# Mutating a minibinder against neutrophil-activating protein A

Target, neutrophil-activating protein A: MKEIKLLMEHIEDELEDAHTYAELAVEYKHDDPELADLFYRLSGEEMNHMNALHKAVVSHIEEYRKQKGEPPAAMMAVYEYLHKRDIERAENVGVVQGMYKR

Starting minibinder, 93 residues: HRRRRRRDRRERRRELLEILDIILETFLRYLDEFEAGEPDEEEREEIRDEIDVILWFLSHDFGVDDISPSHLDAAFLRELIDLVEELIERYRQ

Folding the sequences together gives this model.
């Protein structure tokens, strides 16, 4: 279960980076279009990293279930809350990415 | 737009209170096990790892200082139970 903490910390980091890059893409769109396009692509790459980390979290939970049964209720409640929040953050990144594409 | 934000805040607060209640029940169960002398070394390590995740969550979402479960025993669990009870009271108000 300690791997879950590590993976979720990195998911949060990837989301923050993805959001920052999306904002920079919007900021530089007219002043330096080539740099802005780089930031937009980097934002997308950080989102791919986040998705891969989330799949690893899901796989660790499923592996725990096979070996030990259902995780403690507190662990599942914390995971589900943070996952819901991460989905909201990912949606916000998508909104900013959409601002760039308009 | 304002109505959705106020409702979202109340819903989030309710969610957090539910999570704190679940955490409290879990810590109370661990305390019972420790007072009964039931966890072996491997079980104690697993409980420590789970508490570490929970404390990480509390530090990020509730502003709790980073607490390390370096010595997991019944006294430490009683301190954690007290902490969670204080958070529940704070968020009810």
């Amino acid at each position: 279960m300690k791997e879950i903490k590590l993976l979720m910390e990195h998911i949060e980091d990837e989301l923050e980076d993805a959001h920052t890059y999306a904002e920079l893409a919007v900021e530089y769109k007219h002043d330096d279009p080539e740099l802005a396009d780089l930031f937009y692509r980097l934002s997308g790459e950080e989102m791919n990293h986040m998705n891969a980390l989330h799949k690893a979290v899901v796989s660790h939970i499923e592996e725990y279930r096979k070996q030990k049964g259902e995780p403690p209720a507190a662990m599942m409640a914390v995971y589900e809350y943070l996952h819901k929040r991460d989905i909201e953050r990912a949606e916000n990144v998508g909104v900013v990415q959409g601002m760039y594409k308009r | 737009h304002r109505r959705r934000r106020r409702r979202d805040r109340r819903e989030r607060r309710r969610e957090l209170l539910e999570i704190l209640d679940i955490i409290l029940e879990t810590f109370l169960r661990y305390l019972d096990e420790f007072e009964a002398g039931e966890p072996d070394e491997e079980e104690r390590e697993e409980i420590r790892d789970e508490i570490d995740v929970i404390l990480w969550f509390l530090s990020h979402d509730f502003g709790v200082d980073d607490i390390s479960p370096s010595h997991l025993d019944a006294a430490f669990l009683r301190e954690l139970i007290d902490l969670v009870e204080e958070l529940i009271e704070r968020y009810r108000q």

The target is a four-helix bundle. The site centers on a largely hydrophobic helical stretch, formed by target A73, A74, M75, A77, V78, Y81 and L82, bordered by charged residues including K5, E9, K68, K84 and R85. The binder covers it with helices 1 and 2.

All structures and changes in binding reported here are predicted rather than measured. Each design mutates the parent sequence, meaning the best binder so far, and mutations carry forward only when the design improves on it.

## 1. E15I+F57Y

This design models E15I+F57Y, which appears to impair binding. On binder helix 1, I15 trades a salt bridge with target K84 for packing on Y81. On helix 2, Y57 keeps the phenylalanine's contacts with target V78, Y81 and L82, but brings a hydroxyl into hydrophobic surroundings. Either change could be responsible.

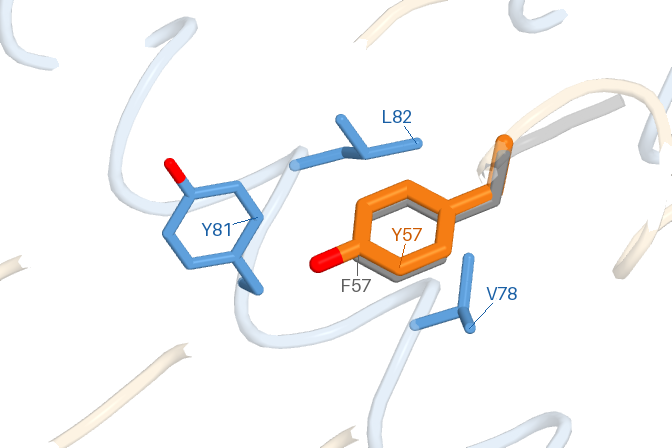
F57Y beside target V78, Y81 and L82, with the old side chain gray, the new one orange and target residues blue. Only one of the repeated predictions is pictured each time, with dashes for its possible hydrogen bonds; the text goes by what most predictions agree on, which may be fewer bonds.

## 2. I23Y+V53W

With I23Y+V53W, the binder is predicted to hold the target less firmly. Binder Y23 presses on target A74 and V78, which isoleucine only grazes. Binder W53 keeps target M75 and adds I4, K5 and V78, while binder T26 loses target A74. The larger rings may crowd the interface despite their added contacts.

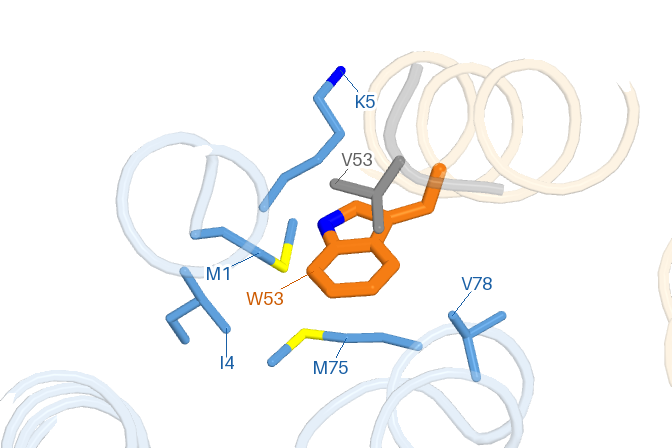
V53W among target M1, I4, K5, M75 and V78.

## 3. D61H+L83V

The D61H+L83V variant is expected to bind about as strongly as the parent sequence. Binder H61 gives up the aspartate's salt bridge with target R85 and rests on L82. Binder position 83, on helix 3, has no lasting target contact either way. That salt bridge seems replaceable.

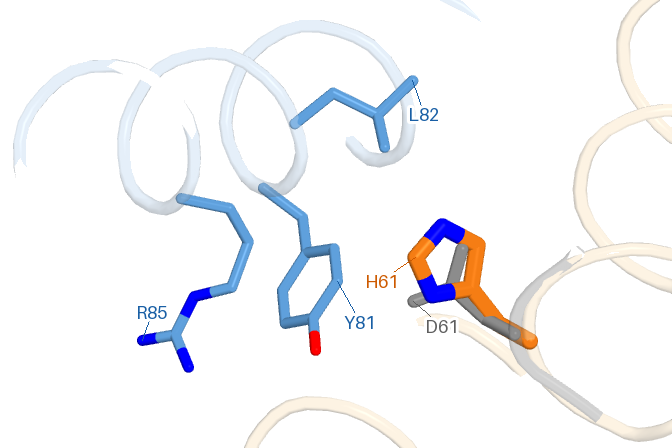
D61H near target Y81, L82 and R85.

## 4. I54V

In the presence of I54V, predicted binding appears unaffected. The shorter side chain on binder helix 2 nearly loses target A74, while binder D52 and V53 gain packing on target K5, and binder W56 on target M8. These shifts may offset one another.

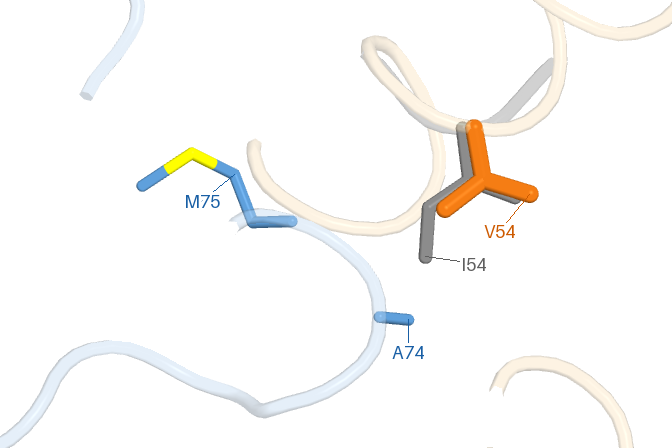
I54V beside target A74 and M75.

## 5. I22T

According to the prediction, I22T binds much like the parent sequence. On binder helix 1, threonine retains target A73 and A74 but loses A77. A smaller, more polar residue seems acceptable against these alanines.

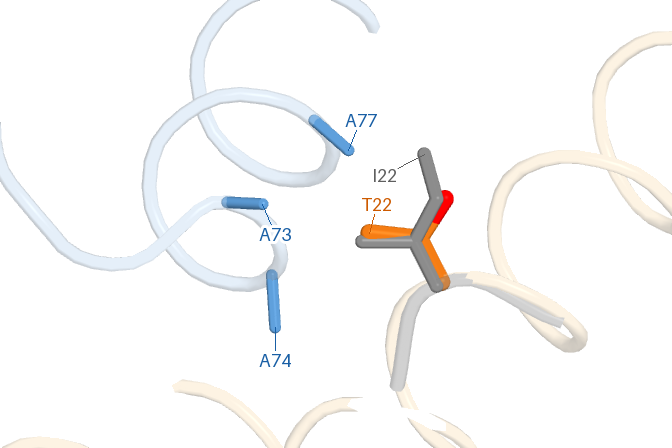
I22T facing target A73, A74 and A77.

## 6. R29I

The mutation modeled here is R29I, and it appears to leave binding unaffected. The arginine on binder helix 1 only brushes target P72, and isoleucine finds no stable partner, so there is probably little to lose.

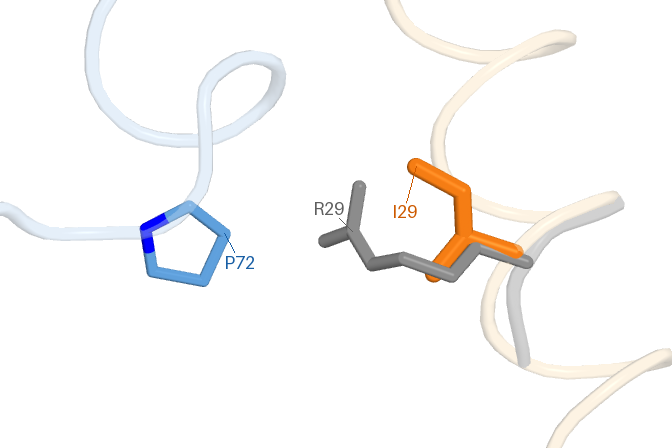
R29I near target P72.

## 7. I22R

With I22R, the modeled binder holds the target about as firmly. Arginine keeps target A73 and A77, presumably through its aliphatic stem, but leaves A74. Binder I23 now packs against that alanine and binder T26 hydrogen-bonds to its backbone, perhaps compensating.

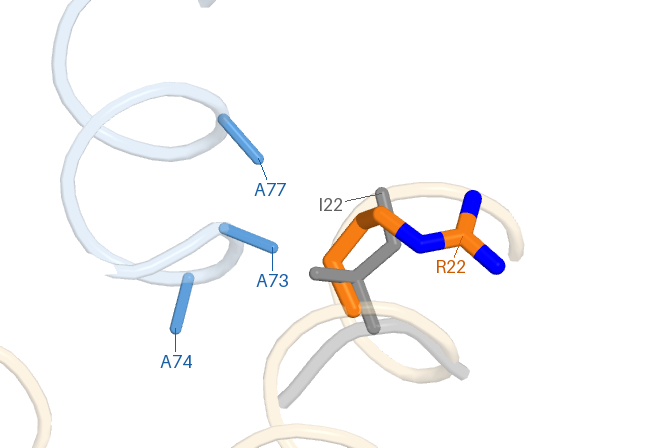
I22R facing target A73, A74 and A77.

## 8. E46D+S70D

The E46D+S70D variant is predicted to bind about as strongly as the parent sequence. On binder helix 2, the shorter acid preserves the salt bridge with target K68, suggesting that length is not critical. Binder loop position 70 stays out of steady contact.

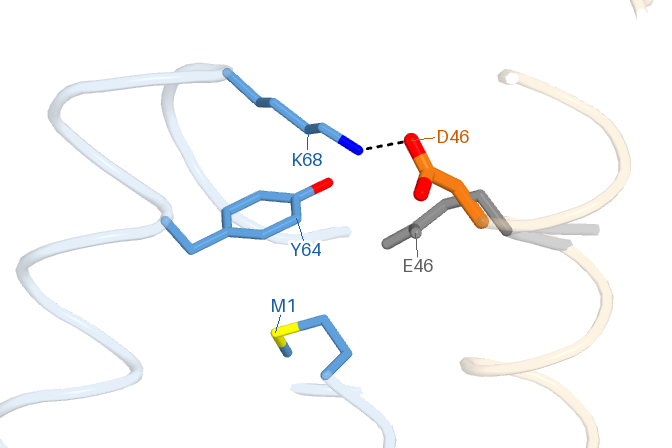
E46D with target M1, Y64 and K68.

## 9. L16F+I19Y

With L16F+I19Y present, computed binding appears diminished. Both positions on binder helix 1 keep their partners: F16 meets target Y81, and Y19 meets target A77 and Y81. The contacts do not explain the loss, although rigid rings may fit here less easily than aliphatic chains.

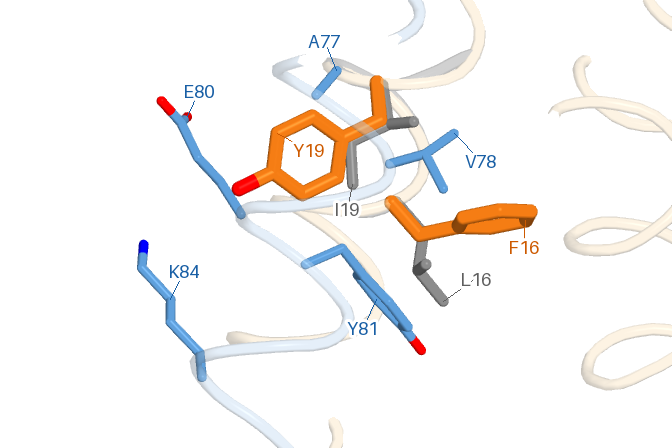
L16F+I19Y with target A77, V78, E80, Y81 and K84.

## 10. F57L

The prediction has F57L binding worse than the parent sequence. Leucine still touches target V78, Y81 and L82, and binder D61 even gains a hydrogen bond to target Y81. The broad phenyl ring probably covers this hydrophobic patch more fully.

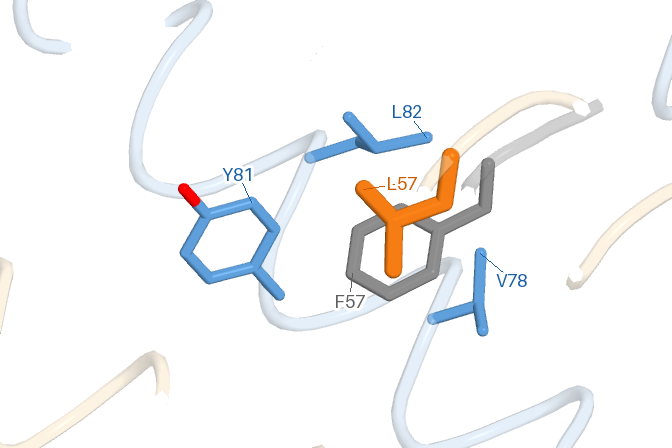
F57L against target V78, Y81 and L82.

## 11. F57I

Here F57I is modeled, and it appears to impair binding. Isoleucine keeps target V78 and L82 but loses Y81. Since leucine retains that contact and also fares worse, the likelier shared cause is the missing ring.

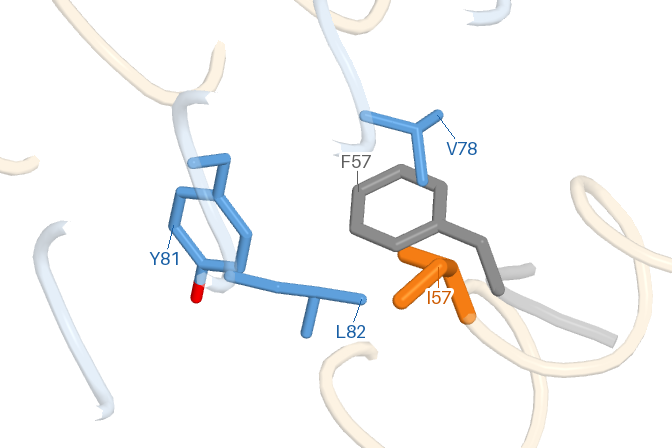
F57I against target V78, Y81 and L82.

## 12. D40T+R78Q

With D40T+R78Q, the binder is expected to hold the target about as firmly. Binder position 40 lies in a loop and 78 on helix 3. Neither engages the target steadily before or after, which plausibly makes their charges dispensable.

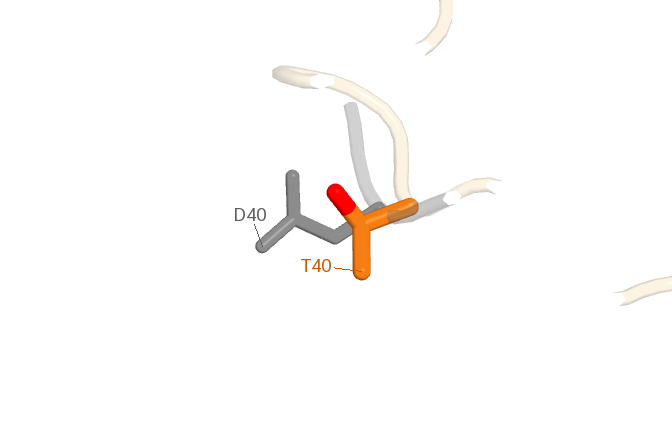
D40T, with no target residue close enough to draw.

## 13. L16Q+D61E

The L16Q+D61E variant is predicted to bind more strongly, and it becomes the parent sequence. Binder Q16 lies against target Y81, as leucine does. Binder E61 exchanges the salt bridge with target R85 for packing and a hydrogen bond on Y81, which its extra methylene may help it reach.

Nearby, binder E15 gains target Y81, binder I19 gains target V78, and binder E11 pairs with target K84, while binder I54 loses target A74. Closer enclosure of the tyrosine may explain the gain, but neither mutation is tested alone.

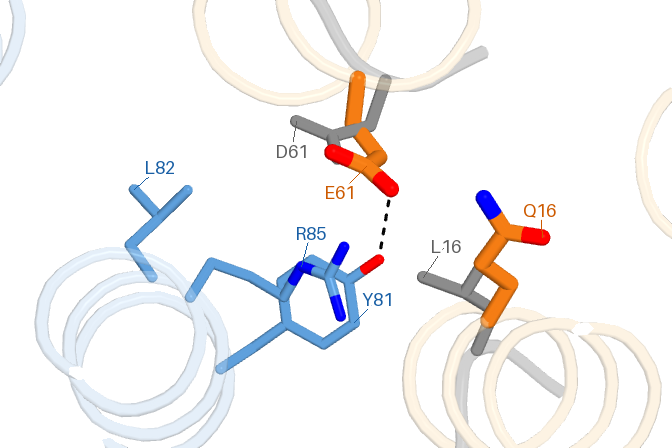
L16Q+D61E around target Y81, L82 and R85.

## 14. I19L+E61K

In the presence of I19L+E61K, modeled binding appears diminished relative to the new parent sequence. Binder L19 keeps target A77, V78 and Y81. Binder K61 leaves target Y81 for a salt bridge with E12 and packing on L82. The lost hydrogen bond may outweigh the new ion pair, though altered branching at position 19 could also matter.

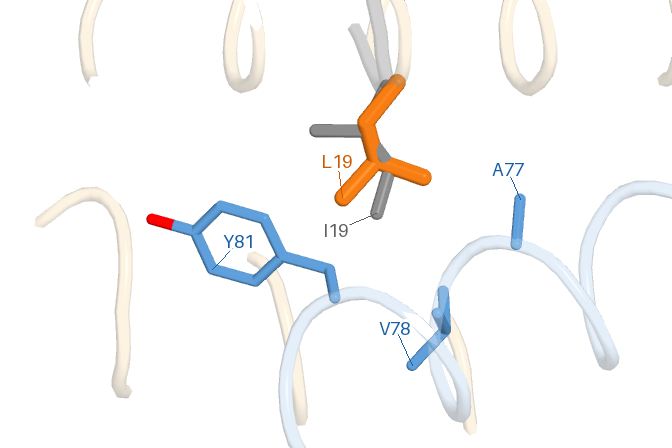
I19L against target A77, V78 and Y81.

## 15. E11Y

According to the prediction, E11Y binds about as well as the parent sequence. On binder helix 1, tyrosine replaces a salt bridge to target K84 with a hydrogen bond and packing on the same lysine, apparently an even trade.

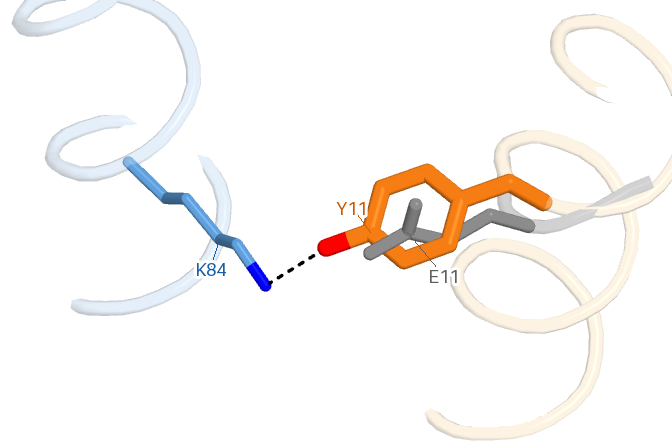
E11Y beside target K84.

## 16. T26I

This design models T26I, which appears to leave binding unaffected. Isoleucine on binder helix 1 adds target A73 to the existing A74 contact. However, binder E15 and Q16 lose target Y81 and binder I19 loses target V78, possibly canceling any local benefit.

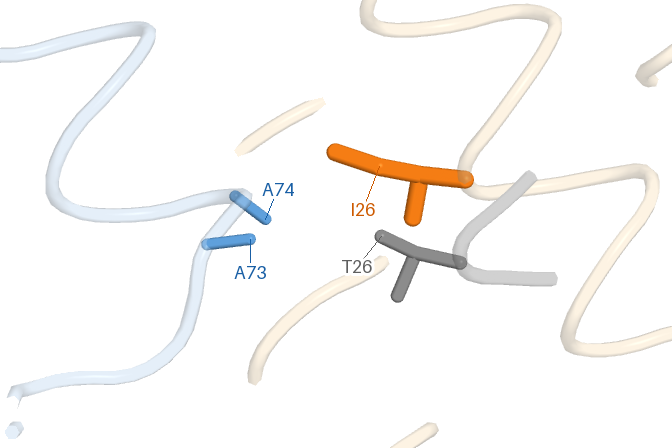
T26I beside target A73 and A74.

## 17. H60L

With H60L, the binder is predicted to hold the target more firmly, and the mutation joins the parent sequence. On binder helix 2, leucine keeps the histidine's packing on target E12 and also reaches L82, probably extending the hydrophobic patch beside binder F57. Further along the helix, packing develops on target M1 and K5, although binder W56 loses its hydrogen bond to target E9.

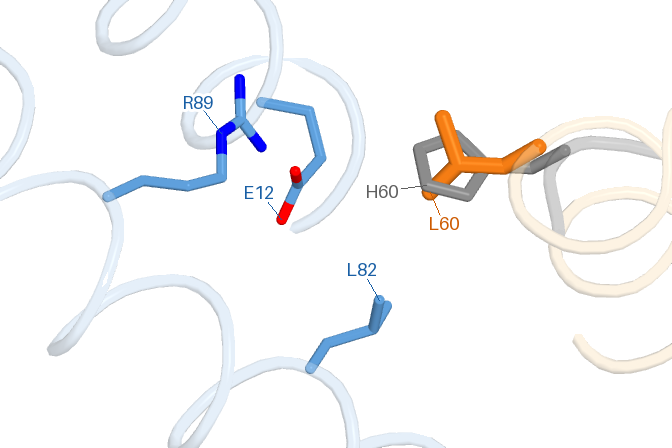
H60L with target E12, L82 and R89.

## 18. D49Y

The D49Y variant is expected to bind about as strongly as the updated parent sequence. On binder helix 2, tyrosine still rests on target M1 and K2, but replaces the K2 salt bridge with hydrogen bonds to the backbone of M1, K2, I4 and K5. These may merely repay the lost ion pair.

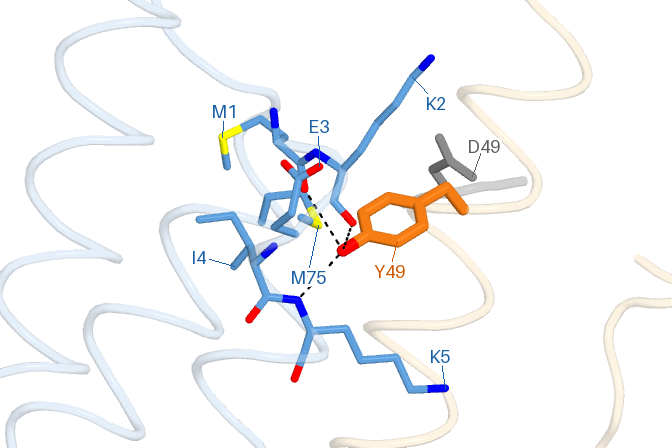
D49Y with target M1, K2, E3, I4, K5 and M75.

## 19. H71D+R78Q

With H71D+R78Q present, predicted binding appears unaffected. Binder loop position 71 and helix 3 position 78 form no persistent target contacts in either form, so the charge changes probably have little reach into the interface.

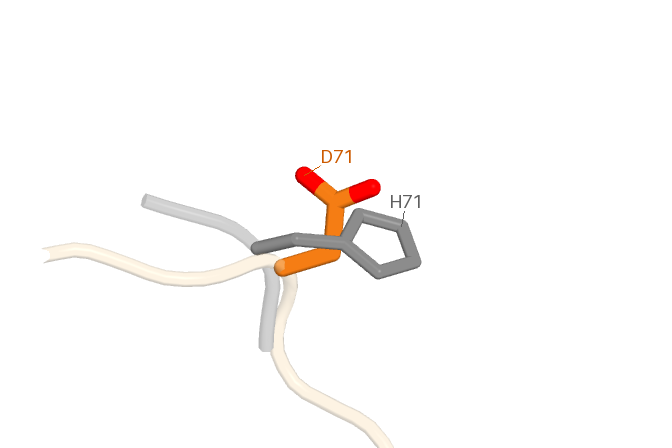
H71D, with no target residue close enough to draw.

## The final design and what the target favors

The best design carries L16Q+H60L+D61E. It is predicted to bind far better than the start, with a confidently modeled interface.

Final sequence: HRRRRRRDRRERRREQLEILDIILETFLRYLDEFEAGEPDEEEREEIRDEIDVILWFLSLEFGVDDISPSHLDAAFLRELIDLVEELIERYRQ

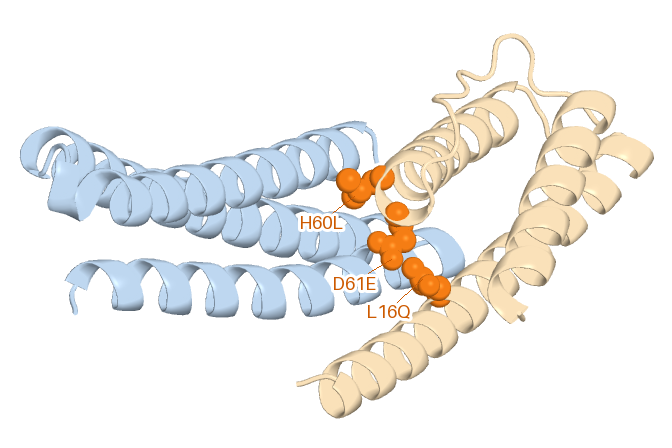
The final complex, with the target pale blue, the binder pale orange and side chains that differ from the start as orange spheres.

The predictions favor a well-fitted hydrophobic center. Binder F57 covers target V78, Y81 and L82, flanked by binder I19 and L60, while binder V53 and W56 extend the interface toward target K5. Phenylalanine at 57 and leucine at 60 have the clearest support, from single mutations. Binder Q16 and E61 are favored as a pair, though only E61 retains its contact with target Y81 in the final model.

At the rim, binder acids pair with target K2, K68 and K84, and the replacements at 11, 46 and 49, which all keep polar contacts, are tolerated. Those at binder 22, 26, 29 and 54, or away from the interface, make little difference.

The predictions argue against leucine or isoleucine at binder 57. With less certainty about individual mutations, they also disfavor added aromatic bulk in L16F+I19Y and I23Y+V53W, as well as E15I+F57Y and I19L+E61K, which each remove an acid's polar contact. Fit around target Y81 and L82 appears to matter more than simply adding contacts.